# Fitting a minibinder to a GNAT acetyltransferase

The surface this binder covers, on a GNAT family N-acetyltransferase from Lactobacillales, has three parts. Helices and a long loop present aromatic and aliphatic side chains bordered by charges. Nearby strands mix acidic and nonpolar residues, and a polar turn completes the site.

Target sequence: MTPIVTERLILKPLQIDDYESWFNGFSNRYPAQSPYDEGKLDMSICTADWFANLVGKHNRLRETDDILILAIFDKNYNHIGMIDVATLARANMAWGELGYFIHNQLWRQGFAFEALSALMPYLADTAGFHRIEAHVALENYPSQNLLKKLGFSFETVRKGFMLENNKWTNKAVFYHNLN

The starting design, a helical minibinder of 74 residues: SKRQQAIVKALRQFVLLYFGSMPLYRRFRYIINRLAAKVNEENEDEIIREIIDIVFDGADPKEKQDFFEAVKKS

Co-folded model of the target and the binder:
């Protein structure tokens, strides 16, 4: 896959030599800043060998059209975050689900908007998607506002959609028909 | 229960790290939560291993054992 390049960012699949940057991105996180932020993670299982296997699995998922998984880097190859687009259906639908995160020490610098704006044409023109959905917690206003800026529209609330912390939670459904 | 919720949380974090993908967690969410809801003092290890085998299919035995130990510590 040819990398997607923006003013400040490079979007590409993880490669084996990205291990240190990827590890540092997670290691440098602040504690969780909201209920919807994972914050610090236990990185003890994430060895170089573990990461090499991760890269291979990401490549296979992309090759089989299961999930497109991209890392976000700055121009110095510091790891900024991740984007994923899972294929929900092809056949007579070209339907995907968008997920993303920016490491919380790097928030409020416009990185998510810059990355996702550059991704939308690729999803339409190269990856062949028509409809992209995002499912967001109802009180996650920053994510909802970002999606609206990207051209997503609110569609509905899916009530009791996800089991989280032993409770069925509601999710706001946002969608973007790319073409 | 609290233990069931801790298992689900640990697995969610590992899906995020392993796949970089919340949509993939959503595809497995039913089976993760359904099996974790069955956990008790007698079957916890068996159920955690079953979830890991399903969700991280294709991981080698060392990776699966590392996931198991990390979930047990959570």
């Amino acid at each position: 896959m040819t990398p997607i390049v923006t003013e400040r960012l490079i979007l590409k699949p993880l490669q084996i030599d990205d291990y240190e940057s990827w590890f540092n991105g997670f290691s440098n996180r602040y504690p969780a800043q909201s209920p919807y932020d994972e914050g610090k993670l236990d990185m003890s299982i994430c060895t170089a060998d573990w990461f090499a296997n991760l890269v291979g699995k990401h490549n296979r998922l992309r090759e089989t059209d299961d999930i497109l998984i991209l890392a976000i880097f700055d121009k110095n190859y510091n790891h900024i975050g991740m984007i994923d687009v899972a294929t929900l259906a092809r056949a007579n639908m070209a339907w995907g689900e968008l997920g993303y995160f920016i490491h919380n020490q790097l928030w409020r610098q416009g990185f998510a908007f810059e990355a996702l704006s550059a991704l939308m044409p690729y999803l339409a023109d190269t990856a062949g998607f028509h409809r992209i959905e995002a499912h967001v917690a109802l009180e996650n206003y920053p994510s909802q506002n970002l999606l609206k800026k990207l051209g997503f529209s609110f569609e509905t609330v899916r009530k009791g959609f996800m089991l989280e912390n032993n409770k069925w939670t509601n999710k706001a459904v946002f969608y973007h028909n790319l073409n | 229960s609290k233990r069931q919720q801790a298992i689900v949380k640990a697995l969610r974090q590992f899906v995020l790290l392993y796949f970089g993908s919340m949509p993939l967690y959503r595809r497995f969410r039913y089976i993760i939560n359904r099996l974790a809801a069955k956990v008790n003092e007698e079957n916890e290890d068996e159920i955690i291993r079953e979830i890991i085998d399903i969700v991280f299919d294709g991981a080698d035995p060392k990776e699966k054992q590392d996931f198991f130990e990390a979930v047990k510590k959570s």

All structures and binding changes here are computational predictions, not experimental observations. Each mutant is built on and compared with the current lead, initially the starting design.

## 1. L17V/R26Y

For L17V/R26Y, we'd expect weaker binding than the current lead's. Leu17, on binder helix 1, nestles among target Trp22, Phe26, Leu41 and Met43, while Arg26, on helix 2, forms a salt bridge with target Glu97. Valine has less reach and tyrosine has no charge, but the mutant cannot be placed reliably, so either explanation is conjecture.

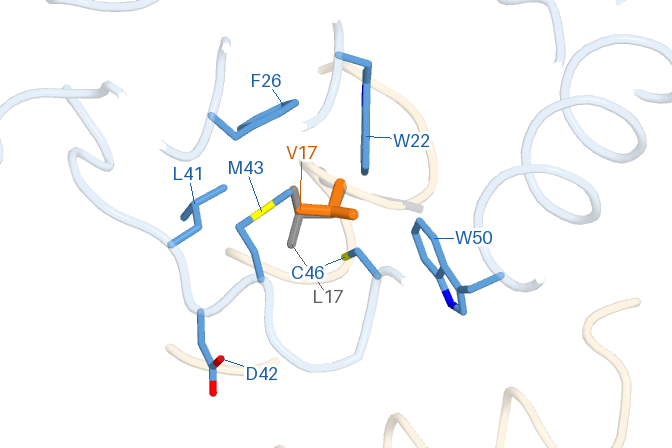
L17V, with the old side chain gray, the new one orange, and target residues including Trp22, Phe26 and Leu41 blue. The close-ups each come from a single predicted structure, whose polar contacts are dashed; the description keeps to bonds found in a majority of the models.

## 2. F19D

The F19D mutant's predicted affinity seems about the same as the lead's. Binder Phe19, on helix 1, leans against target Leu61. Aspartate would suit that nonpolar neighbor poorly, but its placement is uncertain and the contacts don't explain the tie.

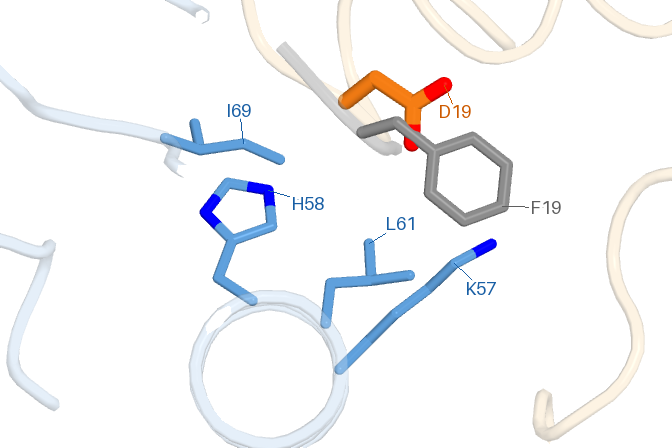
F19D near target Lys57, His58 and Leu61.

## 3. L24I

The computed effect of L24I is neutral for binding. Both isomers touch target Ile67 from helix 2, as suits a conservative swap. Binder Leu17 also reaches target Trp50, but the lead stays unchanged.

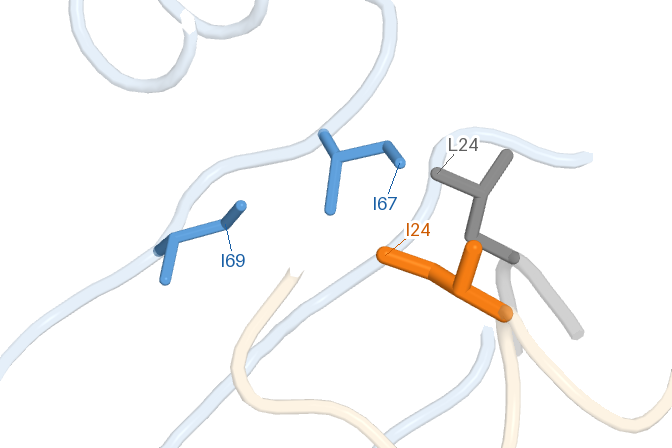
L24I beside target Ile67 and Ile69.

## 4. Y18K/P23V

Compared with the lead, Y18K/P23V produces looser predicted binding. Binder Tyr18 lies against target Leu54 and Lys57, and binder Pro23 against target Asp84 and Gly99. Trading an aromatic ring for a positive charge near Lys57 could be costly, though there is no dependable model of this complex.

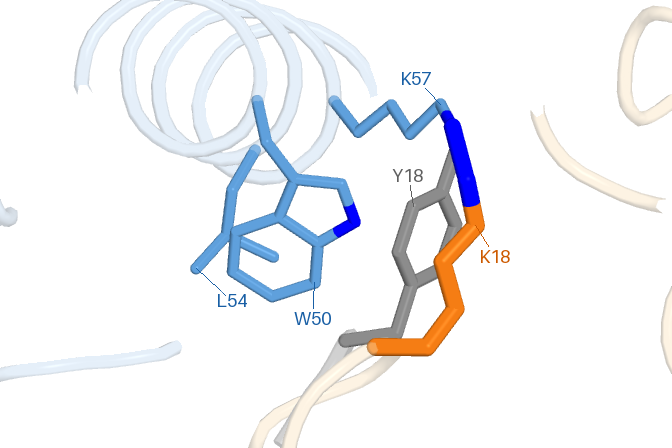
Y18K with target Trp50, Leu54 and Lys57.

## 5. F19Y/P23V

We'd expect F19Y/P23V to bind more strongly, and it becomes the current lead. On helix 2, Val23 touches the target's strands at Asp84, Ala86 and Glu97, and both it and binder Met22 gain backbone hydrogen bonds to Asp84. Binder Tyr19 gives up target Leu61 for a backbone hydrogen bond to His58, a bond that binder Tyr18 loses.

P23V also appears in the previous mutant, which suggests that Y18K was the liability there. Neither substitution is isolated here.

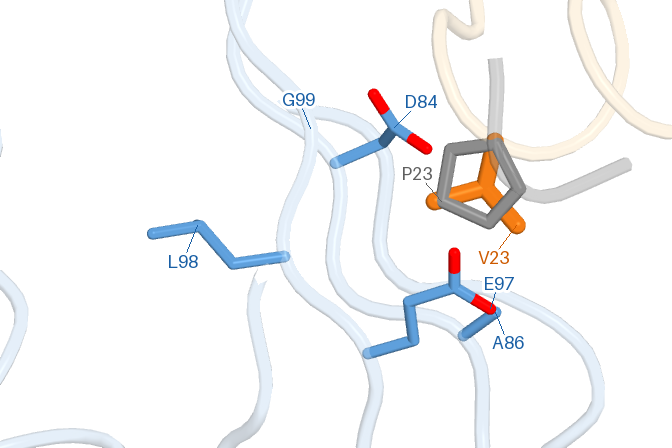
P23V with target Asp84, Ala86 and Glu97.

## 6. F14Y

Modelled affinity appears unchanged with F14Y, which is not kept. Either ring rests on target Ile45 from helix 1, so the hydroxyl seems to add little.

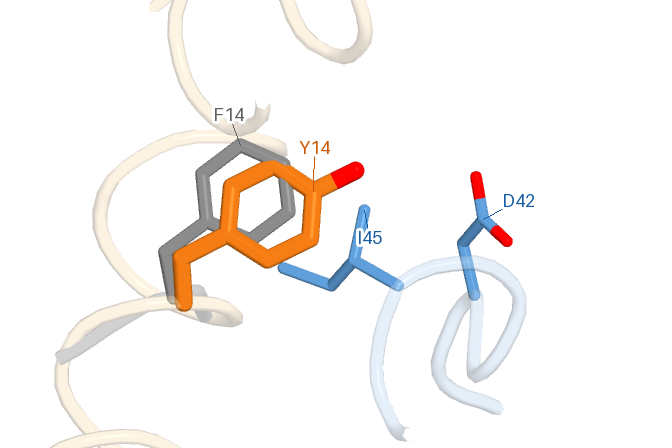
F14Y near target Asp42 and Ile45.

## 7. Q13L/L17Y

The predicted effect of Q13L/L17Y is unfavorable for binding. Binder Leu13 stays against target Leu41 but cannot make glutamine's hydrogen bond to target Glu38. Binder Tyr17 keeps most of leucine's neighbors but loses target Trp22. The missing bond or a polar hydroxyl in a greasy pocket could be responsible.

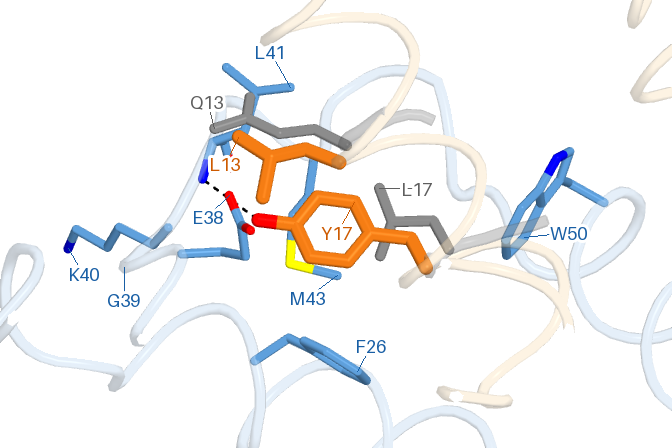
Q13L and L17Y among target Phe26, Glu38, Leu41 and Trp50.

## 8. N33E

N33E produces much tighter predicted binding and is carried forward. Asn33, on binder helix 2, only grazes the target's turn. Glutamate settles against target Glu164 and Asn165 and hydrogen-bonds to the backbone of Asn165 and Asn166. Its extra length probably brings the carboxylate within reach of backbone NH groups, a good match despite the acidic neighbor. Elsewhere, binder Tyr18 regains target Leu54 and His58, and binder Tyr19 meets target Leu61.

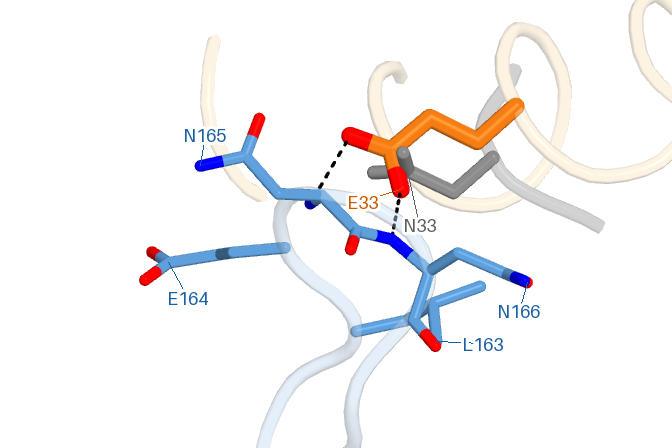
N33E beside target Glu164, Asn165 and Asn166.

## 9. R29N

For R29N, we'd expect binding on par with the lead's, so Arg29 stays. This helix 2 arginine touches target Glu164 and hydrogen-bonds to Asn165. Asparagine bonds to the backbone of target Leu163 instead, apparently an even trade.

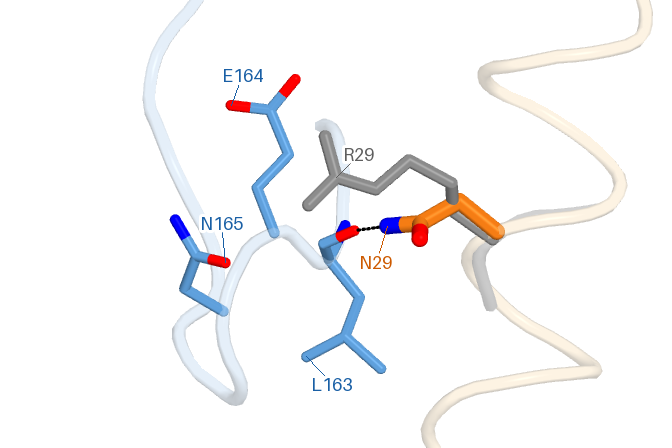
R29N with target Leu163, Glu164 and Asn165.

## 10. D60T/E63I

Predicted affinity is higher for D60T/E63I, which takes over as the lead. Binder loop position 60 only brushes target Asn53, before and after. On helix 4, Ile63 gives up glutamate's hydrogen bond to Asn53 but stays against it and target Trp50, whose ring plausibly prefers a nonpolar partner.

Binder Tyr18 and Gly58 now hydrogen-bond to Asn53, and binder Asp57 trades a backbone hydrogen bond to target Lys57 for a salt bridge. The gain can only be assigned to the pair.

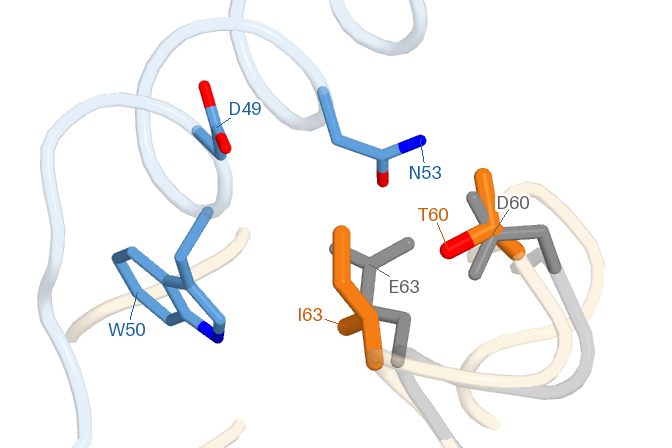
D60T and E63I near target Asp49, Trp50 and Asn53.

## 11. Q13K

Q13K is computed to be neutral for binding and is set aside. Binder Lys13 touches target Glu38 and Leu41 without glutamine's hydrogen bond, and no salt bridge replaces it. That bond therefore looks dispensable.

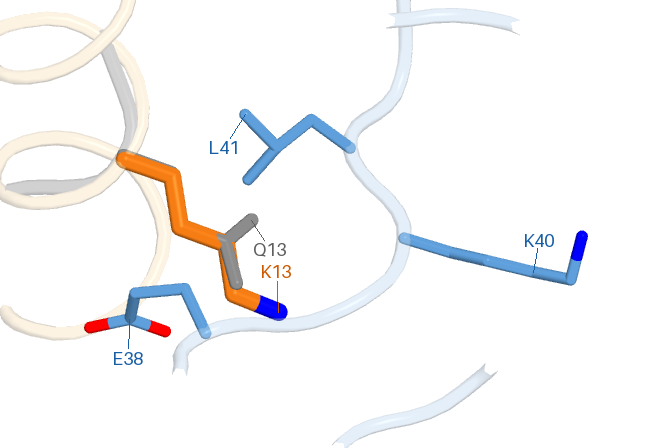
Q13K beside target Glu38, Lys40 and Leu41.

## 12. V23A/E33W

Relative to the lead, V23A/E33W loosens predicted binding. Binder Ala23 keeps the backbone hydrogen bond to target Asp84 but loses valine's snug fit against the strands. Binder Trp33 touches target Leu163 and hydrogen-bonds to Asn166, yet forfeits glutamate's bonds to the turn's backbone. Either loss could matter.

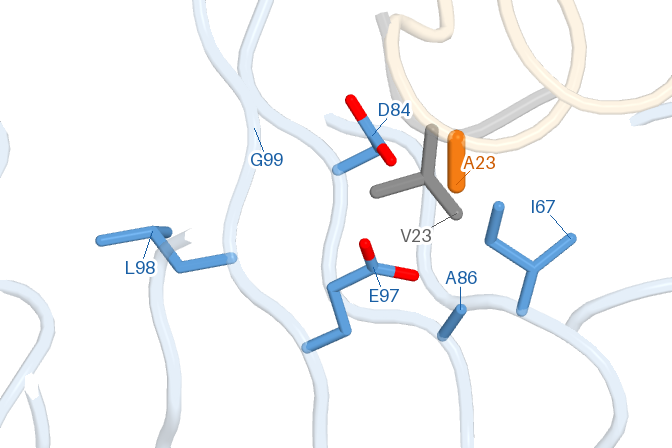
V23A with target Asp84, Ala86 and Glu97.

## 13. R26S

We'd expect R26S to bind about as well as the lead, which stands. Binder Ser26 loses arginine's salt bridge to target Glu97 and scarcely reaches Met162. The lost contacts don't explain the tie, but the bridge seems to contribute little overall.

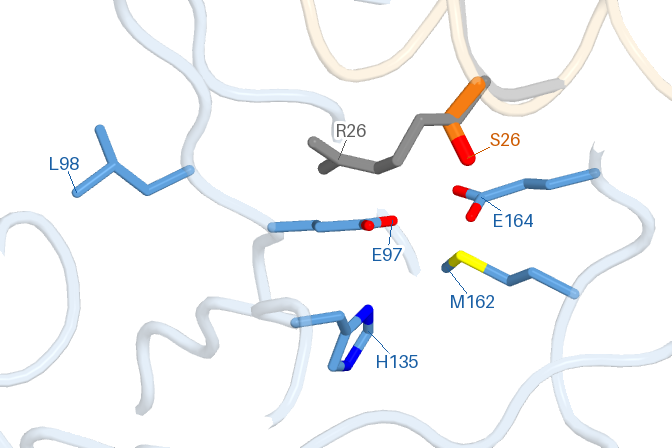
R26S near target Glu97, His135 and Met162.

## 14. L24E/I63T

The modelled affinity of L24E/I63T looks far lower than the lead's. Binder Glu24 puts a charge against nonpolar target Ile67, while the smaller binder Thr63 hardly reaches target Trp50. Binder Tyr18 also loses its hold on target Asn53, Leu54 and His58. Weakening two hydrophobic contacts together may account for the large drop.

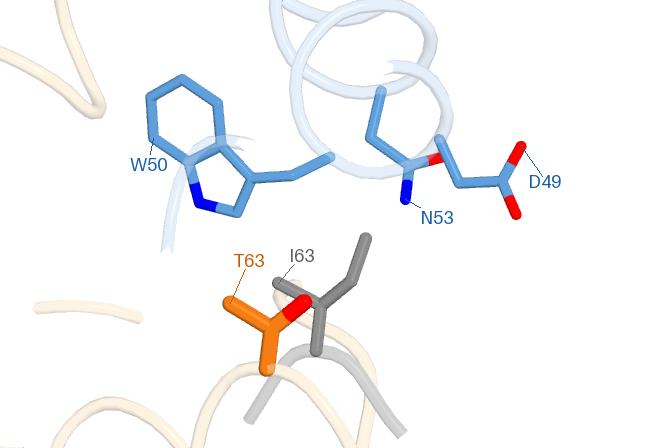
I63T with target Asp49, Trp50 and Asn53.

## 15. Q5E/Y25L

The expected effect of Q5E/Y25L on binding is neutral, and neither is kept. Binder position 5 makes no lasting contact in either form. On helix 2, Leu25 still touches target Glu38 without tyrosine's hydrogen bond, suggesting another optional polar contact.

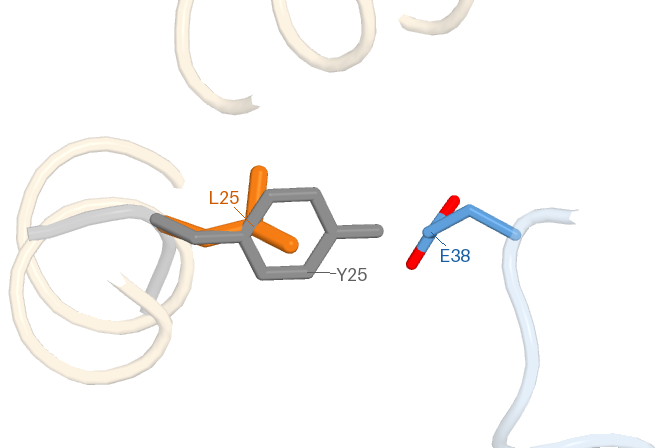
Y25L beside target Glu38.

## 16. L17Y/G58W

L17Y/G58W produces far looser predicted binding than the lead. Binder Tyr17 leaves target Trp22, Met43, Cys46 and Trp50, and hydrogen-bonds to target Arg29 and the backbone of Glu38 and Gly39. In the binder's loop, Trp58 lies against target Trp50, Asn53, Leu54 and Lys57, while binder Tyr18 shifts toward target Ile45. The added bulk seems to displace helix 1, and the new contacts do not compensate.

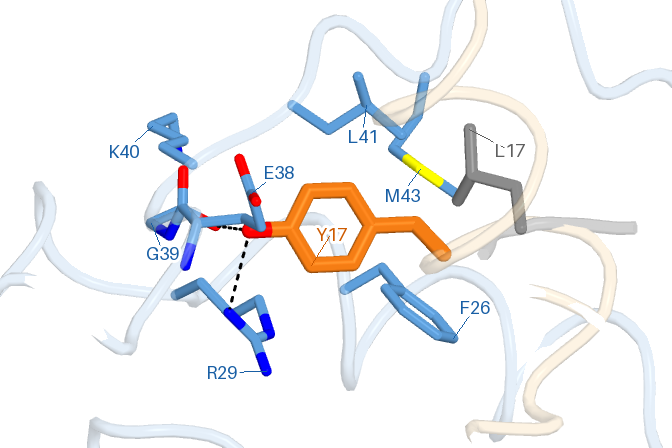
L17Y among target Phe26, Arg29, Glu38 and Leu41.

## 17. L17W/F67W

For L17W/F67W, we'd expect much weaker binding than the lead's. Binder Trp17 keeps leucine's neighbors and adds target Asp42 and Ile45. On helix 4, Trp67 touches target Ile45 and Trp50, as phenylalanine does. The salt bridge from binder Asp57 to target Lys57 disappears. Crowding is plausible, though the contacts alone don't explain so large a loss.

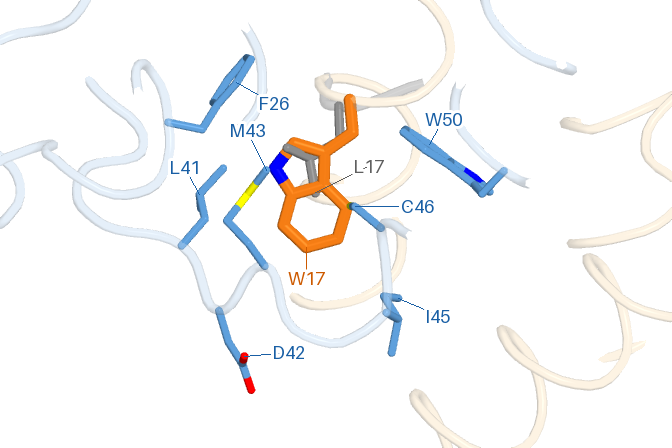
L17W among target Phe26, Leu41, Met43 and Trp50.

## 18. G20A/D57P

Predicted affinity falls far below the lead's with G20A/D57P. Both positions lie in binder loops. Gly20 only skims the target, whereas Ala20 presses on target Leu54, and Pro57 loses aspartate's salt bridge to target Lys57. Binder Tyr18 again parts from target Asn53, Leu54 and His58. Both substitutions restrict the backbone, which may distort the loops.

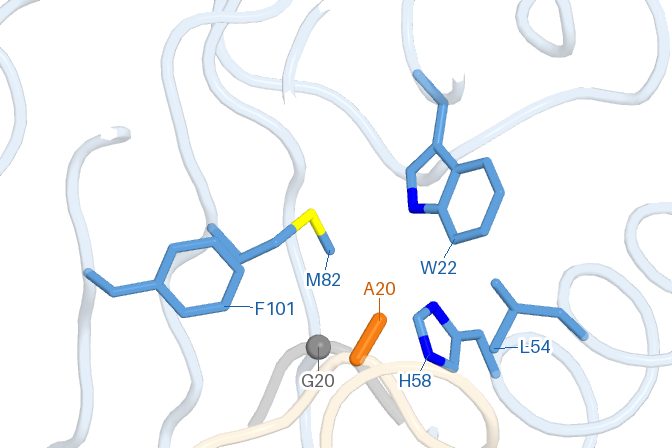
G20A near target Trp22, Leu54 and His58.

## What this target wants from a binder

The best design overall is mutant 10, carrying F19Y/P23V/N33E/D60T/E63I, and it is predicted to bind far more strongly than the start.

Its sequence: SKRQQAIVKALRQFVLLYYGSMVLYRRFRYIIERLAAKVNEENEDEIIREIIDIVFDGATPKIKQDFFEAVKKS

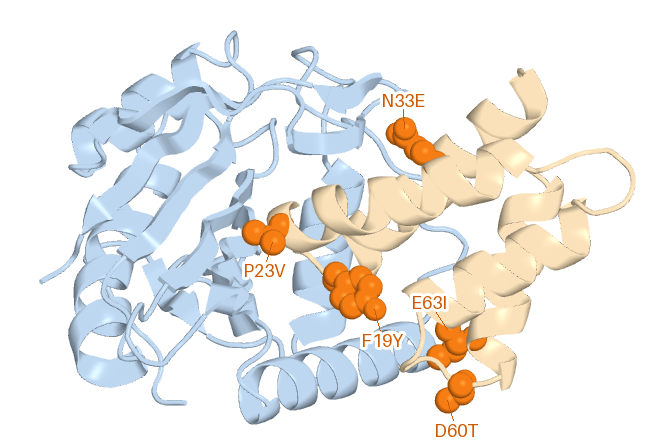
The final complex, with the target pale blue, the binder pale orange and side chains that differ from the start as orange spheres.

The predictions most clearly favor glutamate at binder position 33, reaching the backbone of target Asn165 and Asn166. They also favor moderately sized nonpolar side chains on the binder: Leu17 in the pocket around target Trp22 and Phe26, Val23 on the strands, leucine or isoleucine at 24 against target Ile67, and Ile63 against target Trp50. Binder Tyr18 seems best left against the target helix bearing Leu54. Most of these preferences rest on paired substitutions, so they are less certain.

Binder positions 13, 14, 19, 25, 26 and 29 each tolerate a change, sometimes even the loss of a hydrogen bond or salt bridge. The predictions argue against resizing Leu17, placing charge at 18 or 24, shrinking 23 or 63, and adding bulk or rigidity at loop positions 20, 57 and 58.